Biochemist: The target is the PI3K-RBD domain of human phosphatidylinositol 4-phosphate 3-kinase C2 domain-containing subunit beta: EVNLKVTVLCDRLQEALTFTCNCSSTVDLLIYQTLCYTHDDLRNVDVGDFVLKPCGLEEFLQNKHALGSHEYIQYCRKFDIDIRLQLME

The starting binder is a nanobody: EVQLVESGGGLVQPGGSLRLSCAASGFTFSDSYMSWVRQAPGKGLEWVATIQPDPNIIDYVDSVKGRFTISRDNAKKSLYLQMNSLRAEDTAVYYCAKIDFSDDYFEYRGQGTLVTVSS

Computed backbone of the complex, before any changes:
């Protein structure tokens, strides 16, 4: 399956956003999608200032890499575990 | 200078269709990530769809999947959004966006085109 169901937790919204993502899409694209909801104006926002952290792990996804290339994502798919990521600055 | 000009918006009844266009200039269109984002009256921005330089890599927001089709024509430096089965909640100003994650200014956006879905 090329599609991933991903939940992004955003402190600023106090709610979670759920996306269906192509596994070949990069982490920075997912950050951009999230920032559209958290910010009214992206002109003074730099996607590179943000990272996505798997909930419960002490590691960050690599912004320039495809979502599907990350071990956390692969593990969640293999064991049918919900993908939950925290947006962090 | 990056320029993005949206067109094709208008008034349409629920269930109807519209095709939005975005004419791009001032950058290498075929190398860019291109997106549609929208803003309903009095509401925040919502990301709608993105097409990558590899045109096989397309992402849609769940609420439009199956109804909207994003496409690009690199020879014409144009981005399109075919919108079918339109609903009242699709009413918004639609913006074309060019995205370059390697630049200090990663997003450029046009002036928008208004789509109104109403009986």
């Amino acid at each position: 399956e090329v599609n991933l169901k991903v939940t992004v937790l955003c402190d600023r919204l106090q709610e979670a956003l759920t996306f269906t993502c192509n596994c070949s899409s990069t982490v920075d694209l997912l950050i951009y999608q999230t920032l559209c909801y958290t910010h009214d104006d992206l002109r003074n926002v730099d996607v590179g200032d943000f990272v996505l952290k798997p909930c419960g792990l002490e590691e960050f996804l690599q912004n320039k890499h495809a979502l599907g290339s990350h071990e956390y994502i692969q593990y969640c798919r293999k064991f049918d575990i919900d993908i939950r990521l925290q947006l962090m600055e | 200078e990056v320029q993005l000009v949206e067109s094709g918006g208008g008034l349409v009844q629920p269930g109807g269709s519209l095709r939005l266009s975005c004419a791009a200039s001032g950058f290498t269109f075929s190398d860019s990530y291109m997106s549609w984002v929208r803003q309903a009256p009095g509401k925040g921005l919502e990301w709608v769809a993105t097409i990558q330089p590899d045109p096989n890599i397309i992402d849609y927001v769940d609420s439009v999947k199956g109804r909207f089709t994003i496409s690009r024509d690199n020879a014409k430096k144009s981005l399109y959004l075919q919108m079918n089965s339109l609903r009242a909640e699709d009413t918004a100003v639609y913006y074309c966006a060019k995205i370059d994650f390697s630049d200090d200014y990663f997003e450029y956006r046009g002036q928008g085109t208004l789509v109104t879905v109403s009986s």

How does it sit?

Structural biologist: The structures and binding effects here are all computed predictions, not laboratory measurements. Numbering runs sequentially along each chain, with no antibody scheme.

The nanobody lies against the target helix carrying L29, Y32, Q33 and C36. Its framework residues L45, E46 and W47 cover the area around target C36 and Y37, while CDR2 reaches target N22 and S25. In CDR3, I99, F101, F106 and E107 gather around target Y32, with F106 also resting on the neighbouring target loop.

Biochemist: Each round is compared with the parent, the best design so far. What does the binder swap F106->Q do?

Structural biologist: The modelled interaction gets weaker, so F106 stays. Its ring lies against target Y32, L42, V45, D46 and V47. Glutamine exchanges all that for a hydrogen bond to the backbone of target R43, probably poor compensation on such a greasy patch.

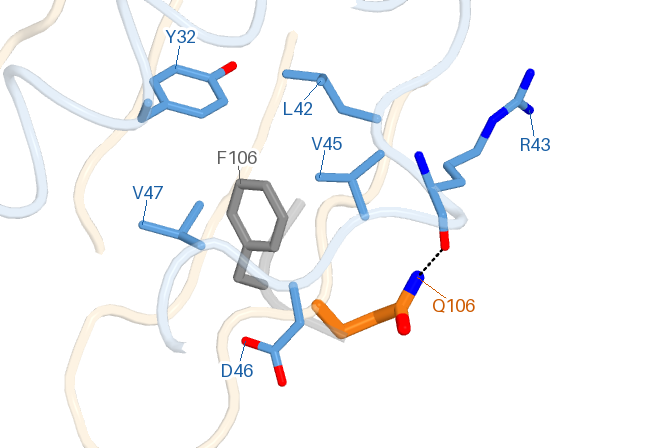
F106->Q beside target Y32, L42, R43 and V47, with the old side chain gray, the new one orange and target residues blue. Only one of the repeated predictions is pictured each time, with dashes for its possible hydrogen bonds; a bond that most other predictions lack is treated as absent in the text.

Biochemist: What about T50->M + I58->D?

Structural biologist: The modelled interface deteriorates sharply, and both are dropped. Binder T50 touches target L29, while I58 only grazes target N22. The variant cannot be placed reliably, so contacts cannot tell us which swap matters.

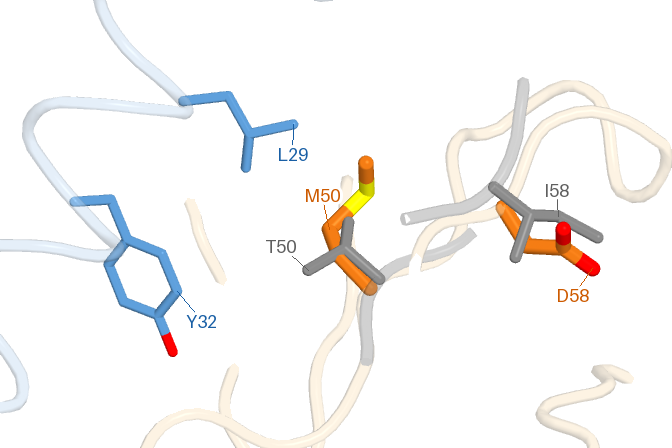
T50->M + I58->D, with target L29 and Y32.

Biochemist: And D104->T + E107->W?

Structural biologist: The modelled interface improves, making this the parent. Binder W107 keeps glutamate's hydrogen bond to target Y32 and its packing against Y32 and L42, and also reaches R43. Binder 104 goes from no stable contact to brushing target D46. A broad ring may cover this surface better, and shedding negative charge may suit an acidic loop, but the swaps cannot be credited separately.

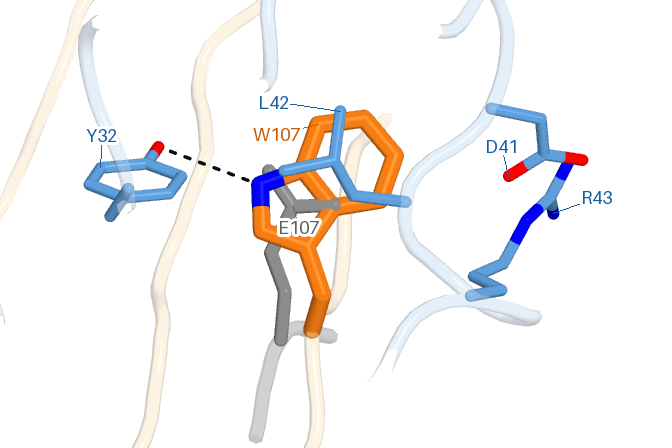
E107->W beside target Y32, D41, L42 and R43.

Biochemist: How does S102->E fare?

Structural biologist: The modelled interaction is essentially unchanged, and the parent stands. Either side chain merely skims target K64, so the added charge finds no steady partner.

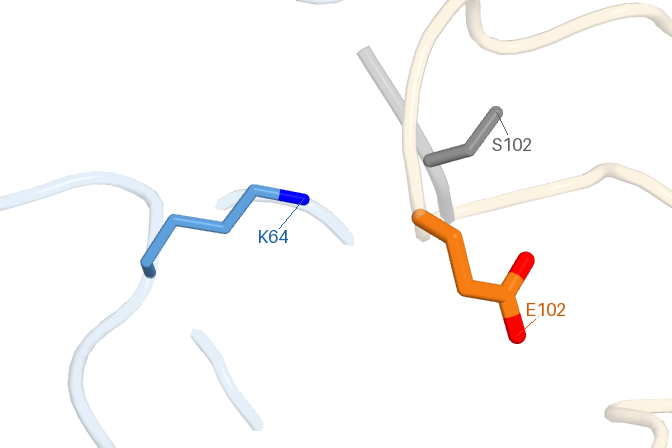
S102->E near target K64.

Biochemist: What happens with Y105->R?

Structural biologist: The modelled interaction gets stronger, and R105 is carried forward. In the parent, binder Y105 has left its starting contact with target R43 to hydrogen-bond with D28 and K64 and lie against D28, V47 and G48. Arginine gives these up and just brushes target R43. Meanwhile binder W47 gains contact with target Y32, and binder F101 with target V47. Perhaps those aromatics settle better, since arginine's own contacts don't explain the gain.

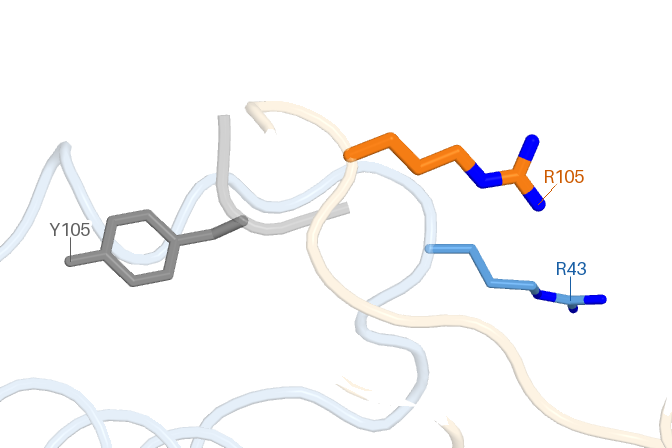
Y105->R near target R43, with the old binder laid onto the new pose.

Biochemist: And I99->W?

Structural biologist: That makes the modelled interaction much weaker, so I99 stays. Isoleucine touches target Y32, and tryptophan adds D28, L29 and V47. But binder F101 loses target D28 and L29, suggesting that the larger ring displaces a neighbour already filling that space.

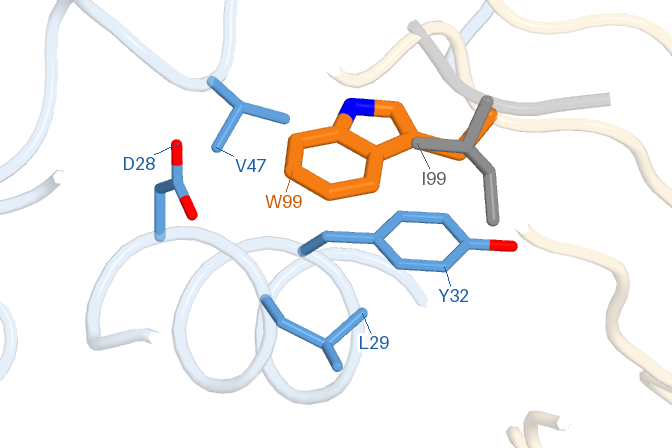
I99->W among target D28, L29, Y32 and V47.

Biochemist: What comes of S30->E + S102->D?

Structural biologist: The modelled interface holds about level, and the pair is not kept. Binder D102 turns a glancing contact with target K64 into a salt bridge, while position 30 stays off the interface. Binder F106 loses target D46, and binder R105 approaches the like-charged target R43, which may offset the bridge.

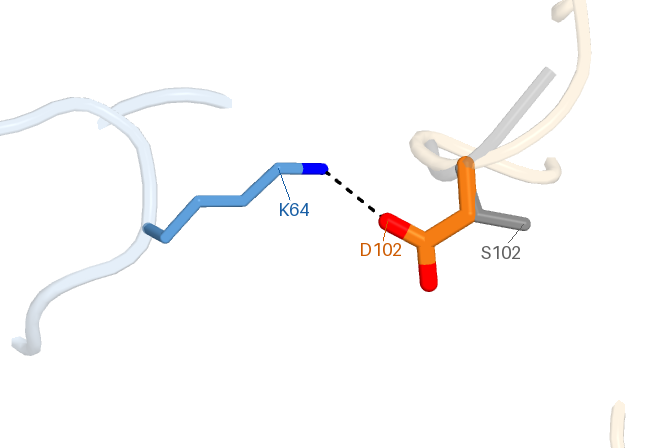
S102->D beside target K64.

Biochemist: And N56->G + S102->D?

Structural biologist: The modelled interaction gets slightly stronger, and this becomes the parent. Binder D102 again bridges to target K64, and binder Q52 gains contact with target L29. Position 56 has no lasting contact before or after. Since the same bridge brings no net gain in the previous round, the accompanying swap seems to matter too.

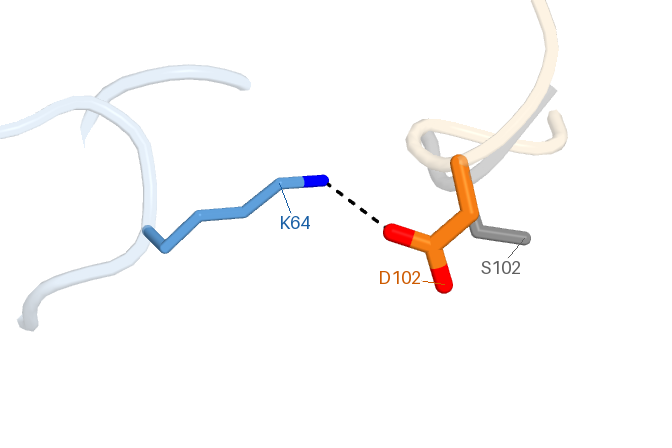
S102->D with target K64.

Biochemist: What does S35->Y do?

Structural biologist: The modelled interface deteriorates badly, so serine remains. Binder S35 tucks against target Y32 and hydrogen-bonds to it. With tyrosine there is no dependable placement of the nanobody, plausibly because the ring has no room.

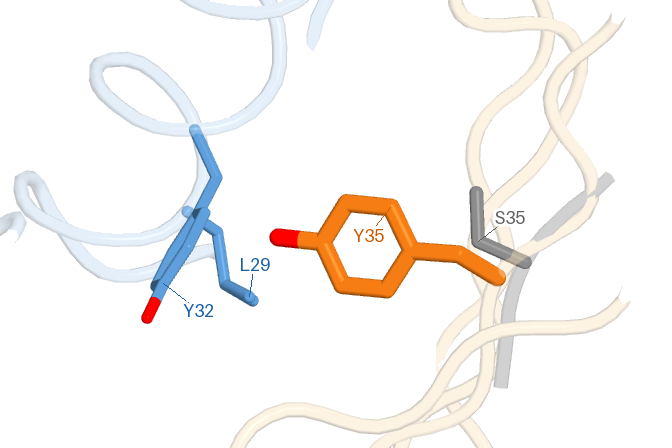
S35->Y near target L29 and Y32.

Biochemist: How about R105->Y + W107->H?

Structural biologist: The modelled interaction is far weaker, and neither is kept. Binder Y105 leaves target R43 and recovers its hydrogen bonds to D28 and K64. Binder H107 retains target L42 but loses Y32 and R43, and binder S35 also lets go of target Y32. The recovered bonds apparently cannot make up for a looser hold on that tyrosine.

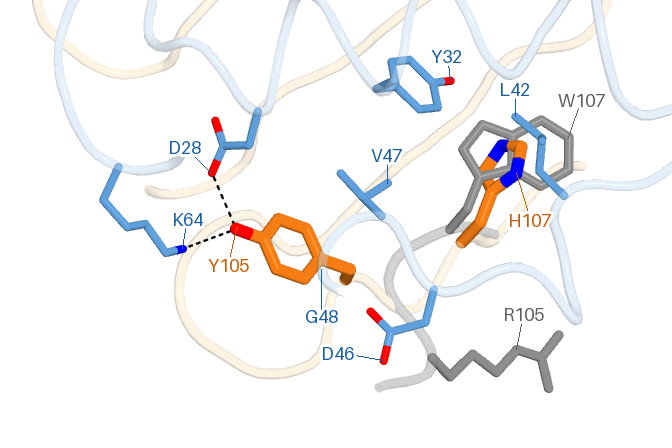
R105->Y + W107->H with target D28, Y32, L42 and K64, the old binder laid onto the new pose.

Biochemist: And F106->K + W107->F?

Structural biologist: There is a large deterioration in the modelled interface, so the parent stands. Binder K106 has no steady contact where phenylalanine spans target Y32 and the loop, and binder F107 keeps target Y32 and L42 but loses R43. A charged chain probably suits the hydrophobic patch poorly, though both swaps may contribute.

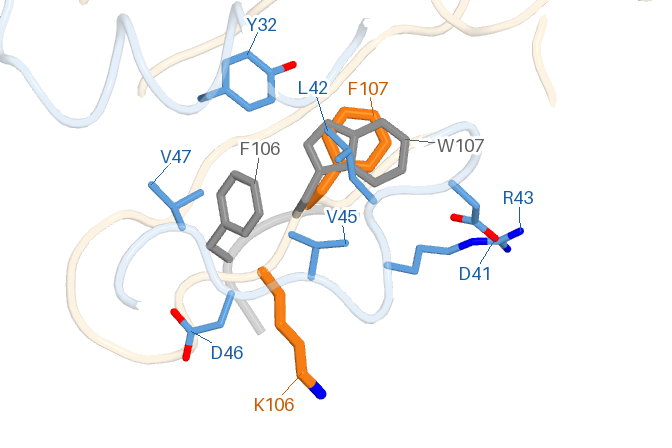
F106->K + W107->F beside target Y32, L42, R43 and V47.

Biochemist: What about S35->W + F106->W?

Structural biologist: The modelled interaction gets much weaker, and both are discarded. The parent's residues each touch target Y32, but the variant has no trustworthy pose to compare. Crowding at binder 35 would fit the earlier tyrosine result, leaving the effect of W106 unknown.

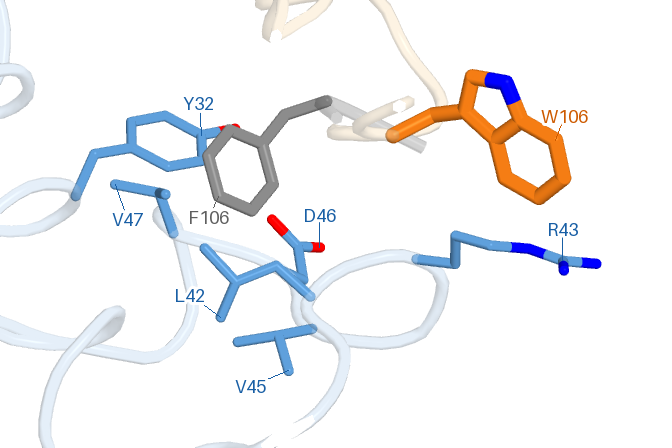
F106->W with target Y32, L42, V45 and V47.

Biochemist: How does F101->L + D102->S turn out?

Structural biologist: The modelled interface deteriorates greatly, leaving the parent in place. Binder L101 still touches target D28 and L29 but no longer reaches Y32 or V47, and serine gives up the salt bridge to target K64. Binder S35 and W47 also lose packing against target Y32, so the disturbance seems to spread.

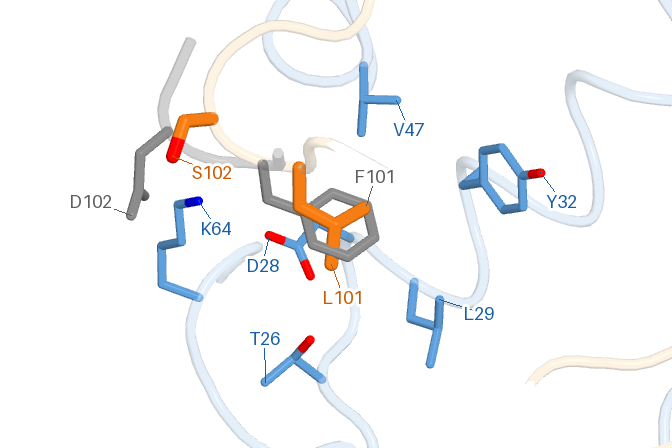
F101->L + D102->S among target D28, L29, Y32, V47 and K64.

Biochemist: And Q52->V?

Structural biologist: It makes little difference to the modelled interaction, and Q52 stays. Valine loses the hydrogen bond to target S25 and only grazes L29. Binder D59 picks up a bond to target S25, which may compensate.

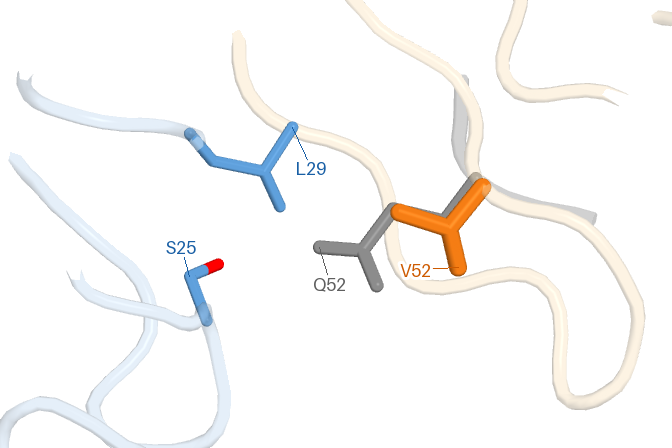
Q52->V near target S25 and L29.

Biochemist: What follows from Q52->I + W107->F?

Structural biologist: A weaker modelled interaction, so neither carries forward. Binder I52 loses the same contacts as valine. Binder F107 still meets target Y32, L42 and R43, but the framework loses contact with target D40 and a hydrogen bond to Y37. Valine's neutrality points toward the smaller ring as the cause, without proving it.

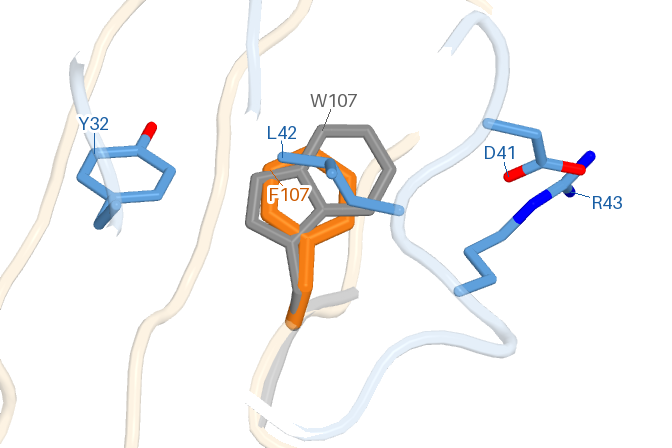
W107->F beside target Y32, D41, L42 and R43.

Biochemist: And I57->T + D59->Q?

Structural biologist: The modelled interface comes out about the same, and the parent is retained. Either residue at binder 57 touches target N22. Binder Q59 replaces light contacts with hydrogen bonds to target S25 and Q33, while binder Q52 loses target L29. Such bonds may gain little over bonds to water.

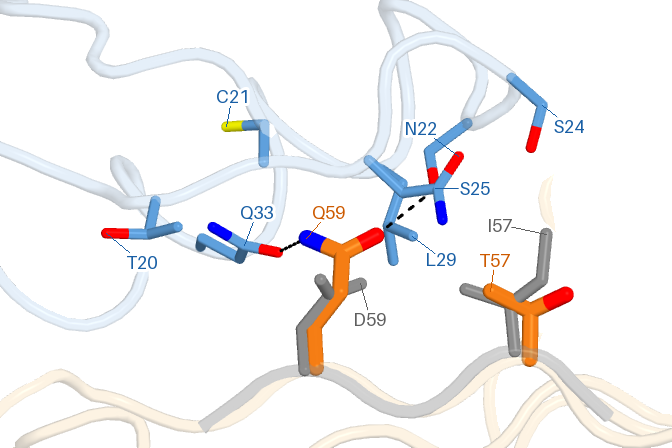
I57->T + D59->Q with target N22, S25, L29 and Q33.

Biochemist: What does F101->L + W107->H do?

Structural biologist: The modelled interaction gets weaker, and the pair is dropped. Leucine again loses target Y32 and V47. Histidine keeps target Y32 and L42, even hydrogen-bonding to Y32, but loses R43. Both side chains shrink, so reduced coverage is a likely reason.

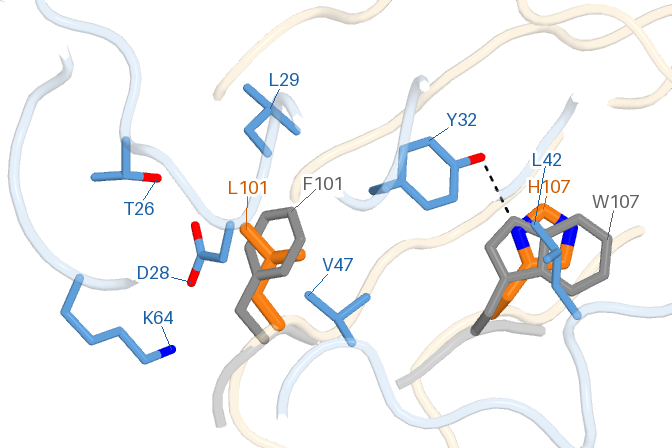
F101->L + W107->H among target D28, L29, Y32, L42 and V47.

Biochemist: And F106->K + W107->H?

Structural biologist: The modelled interface deteriorates severely, and the parent stays. Lysine again loses phenylalanine's contacts, and histidine only skims target Y32 and the loop that tryptophan rests on. Binder S35 also releases target Y32, and binder Y33 releases target L29, suggesting that the whole cluster loosens.

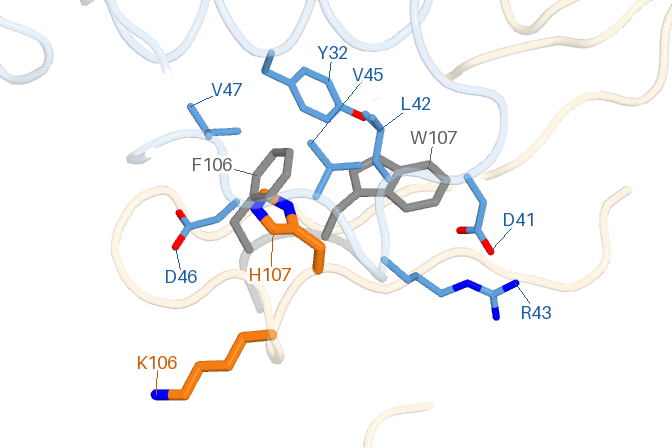
F106->K + W107->H beside target Y32, L42, R43, V45 and V47.

Biochemist: Which design is best overall?

Structural biologist: The one carrying N56->G + S102->D + D104->T + Y105->R + E107->W. Its modelled interaction is far stronger than the starting design's, and its interface is confidently predicted.

Its sequence is: EVQLVESGGGLVQPGGSLRLSCAASGFTFSDSYMSWVRQAPGKGLEWVATIQPDPGIIDYVDSVKGRFTISRDNAKKSLYLQMNSLRAEDTAVYYCAKIDFDDTRFWYRGQGTLVTVSS

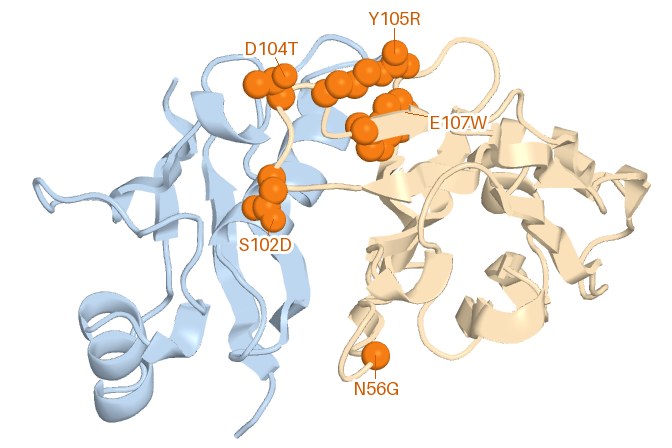
The final complex, with the target pale blue, the binder pale orange and side chains that differ from the start as orange spheres.

Biochemist: So what does this target want from a binder?

Structural biologist: The predictions favor an aromatic enclosure around target Y32. Binder F101 covers the side toward target D28 and L29, F106 spans the loop from target L42 to V47, and W107 extends to target R43. Framework W47 adds to that enclosure, though it is never varied. Only F106 is tested by a lone swap, so support for F101 and W107 comes from pairs.

Beside those rings, the predictions favor a small serine at binder 35 and isoleucine over tryptophan at 99. At the rim they prefer arginine to tyrosine at 105 and, slightly, D102 facing target K64 when combined with G56. Binder 52, 57 and 59 appear more tolerant.

They disfavor bulky rings at binder 35 or 99, polar or charged replacements at 106, the pairs that shrink 101 or 107, and T50->M + I58->D. Extra hydrogen bonds or salt bridges do not reliably strengthen predicted binding, and preserving the fit around target Y32 appears to matter more.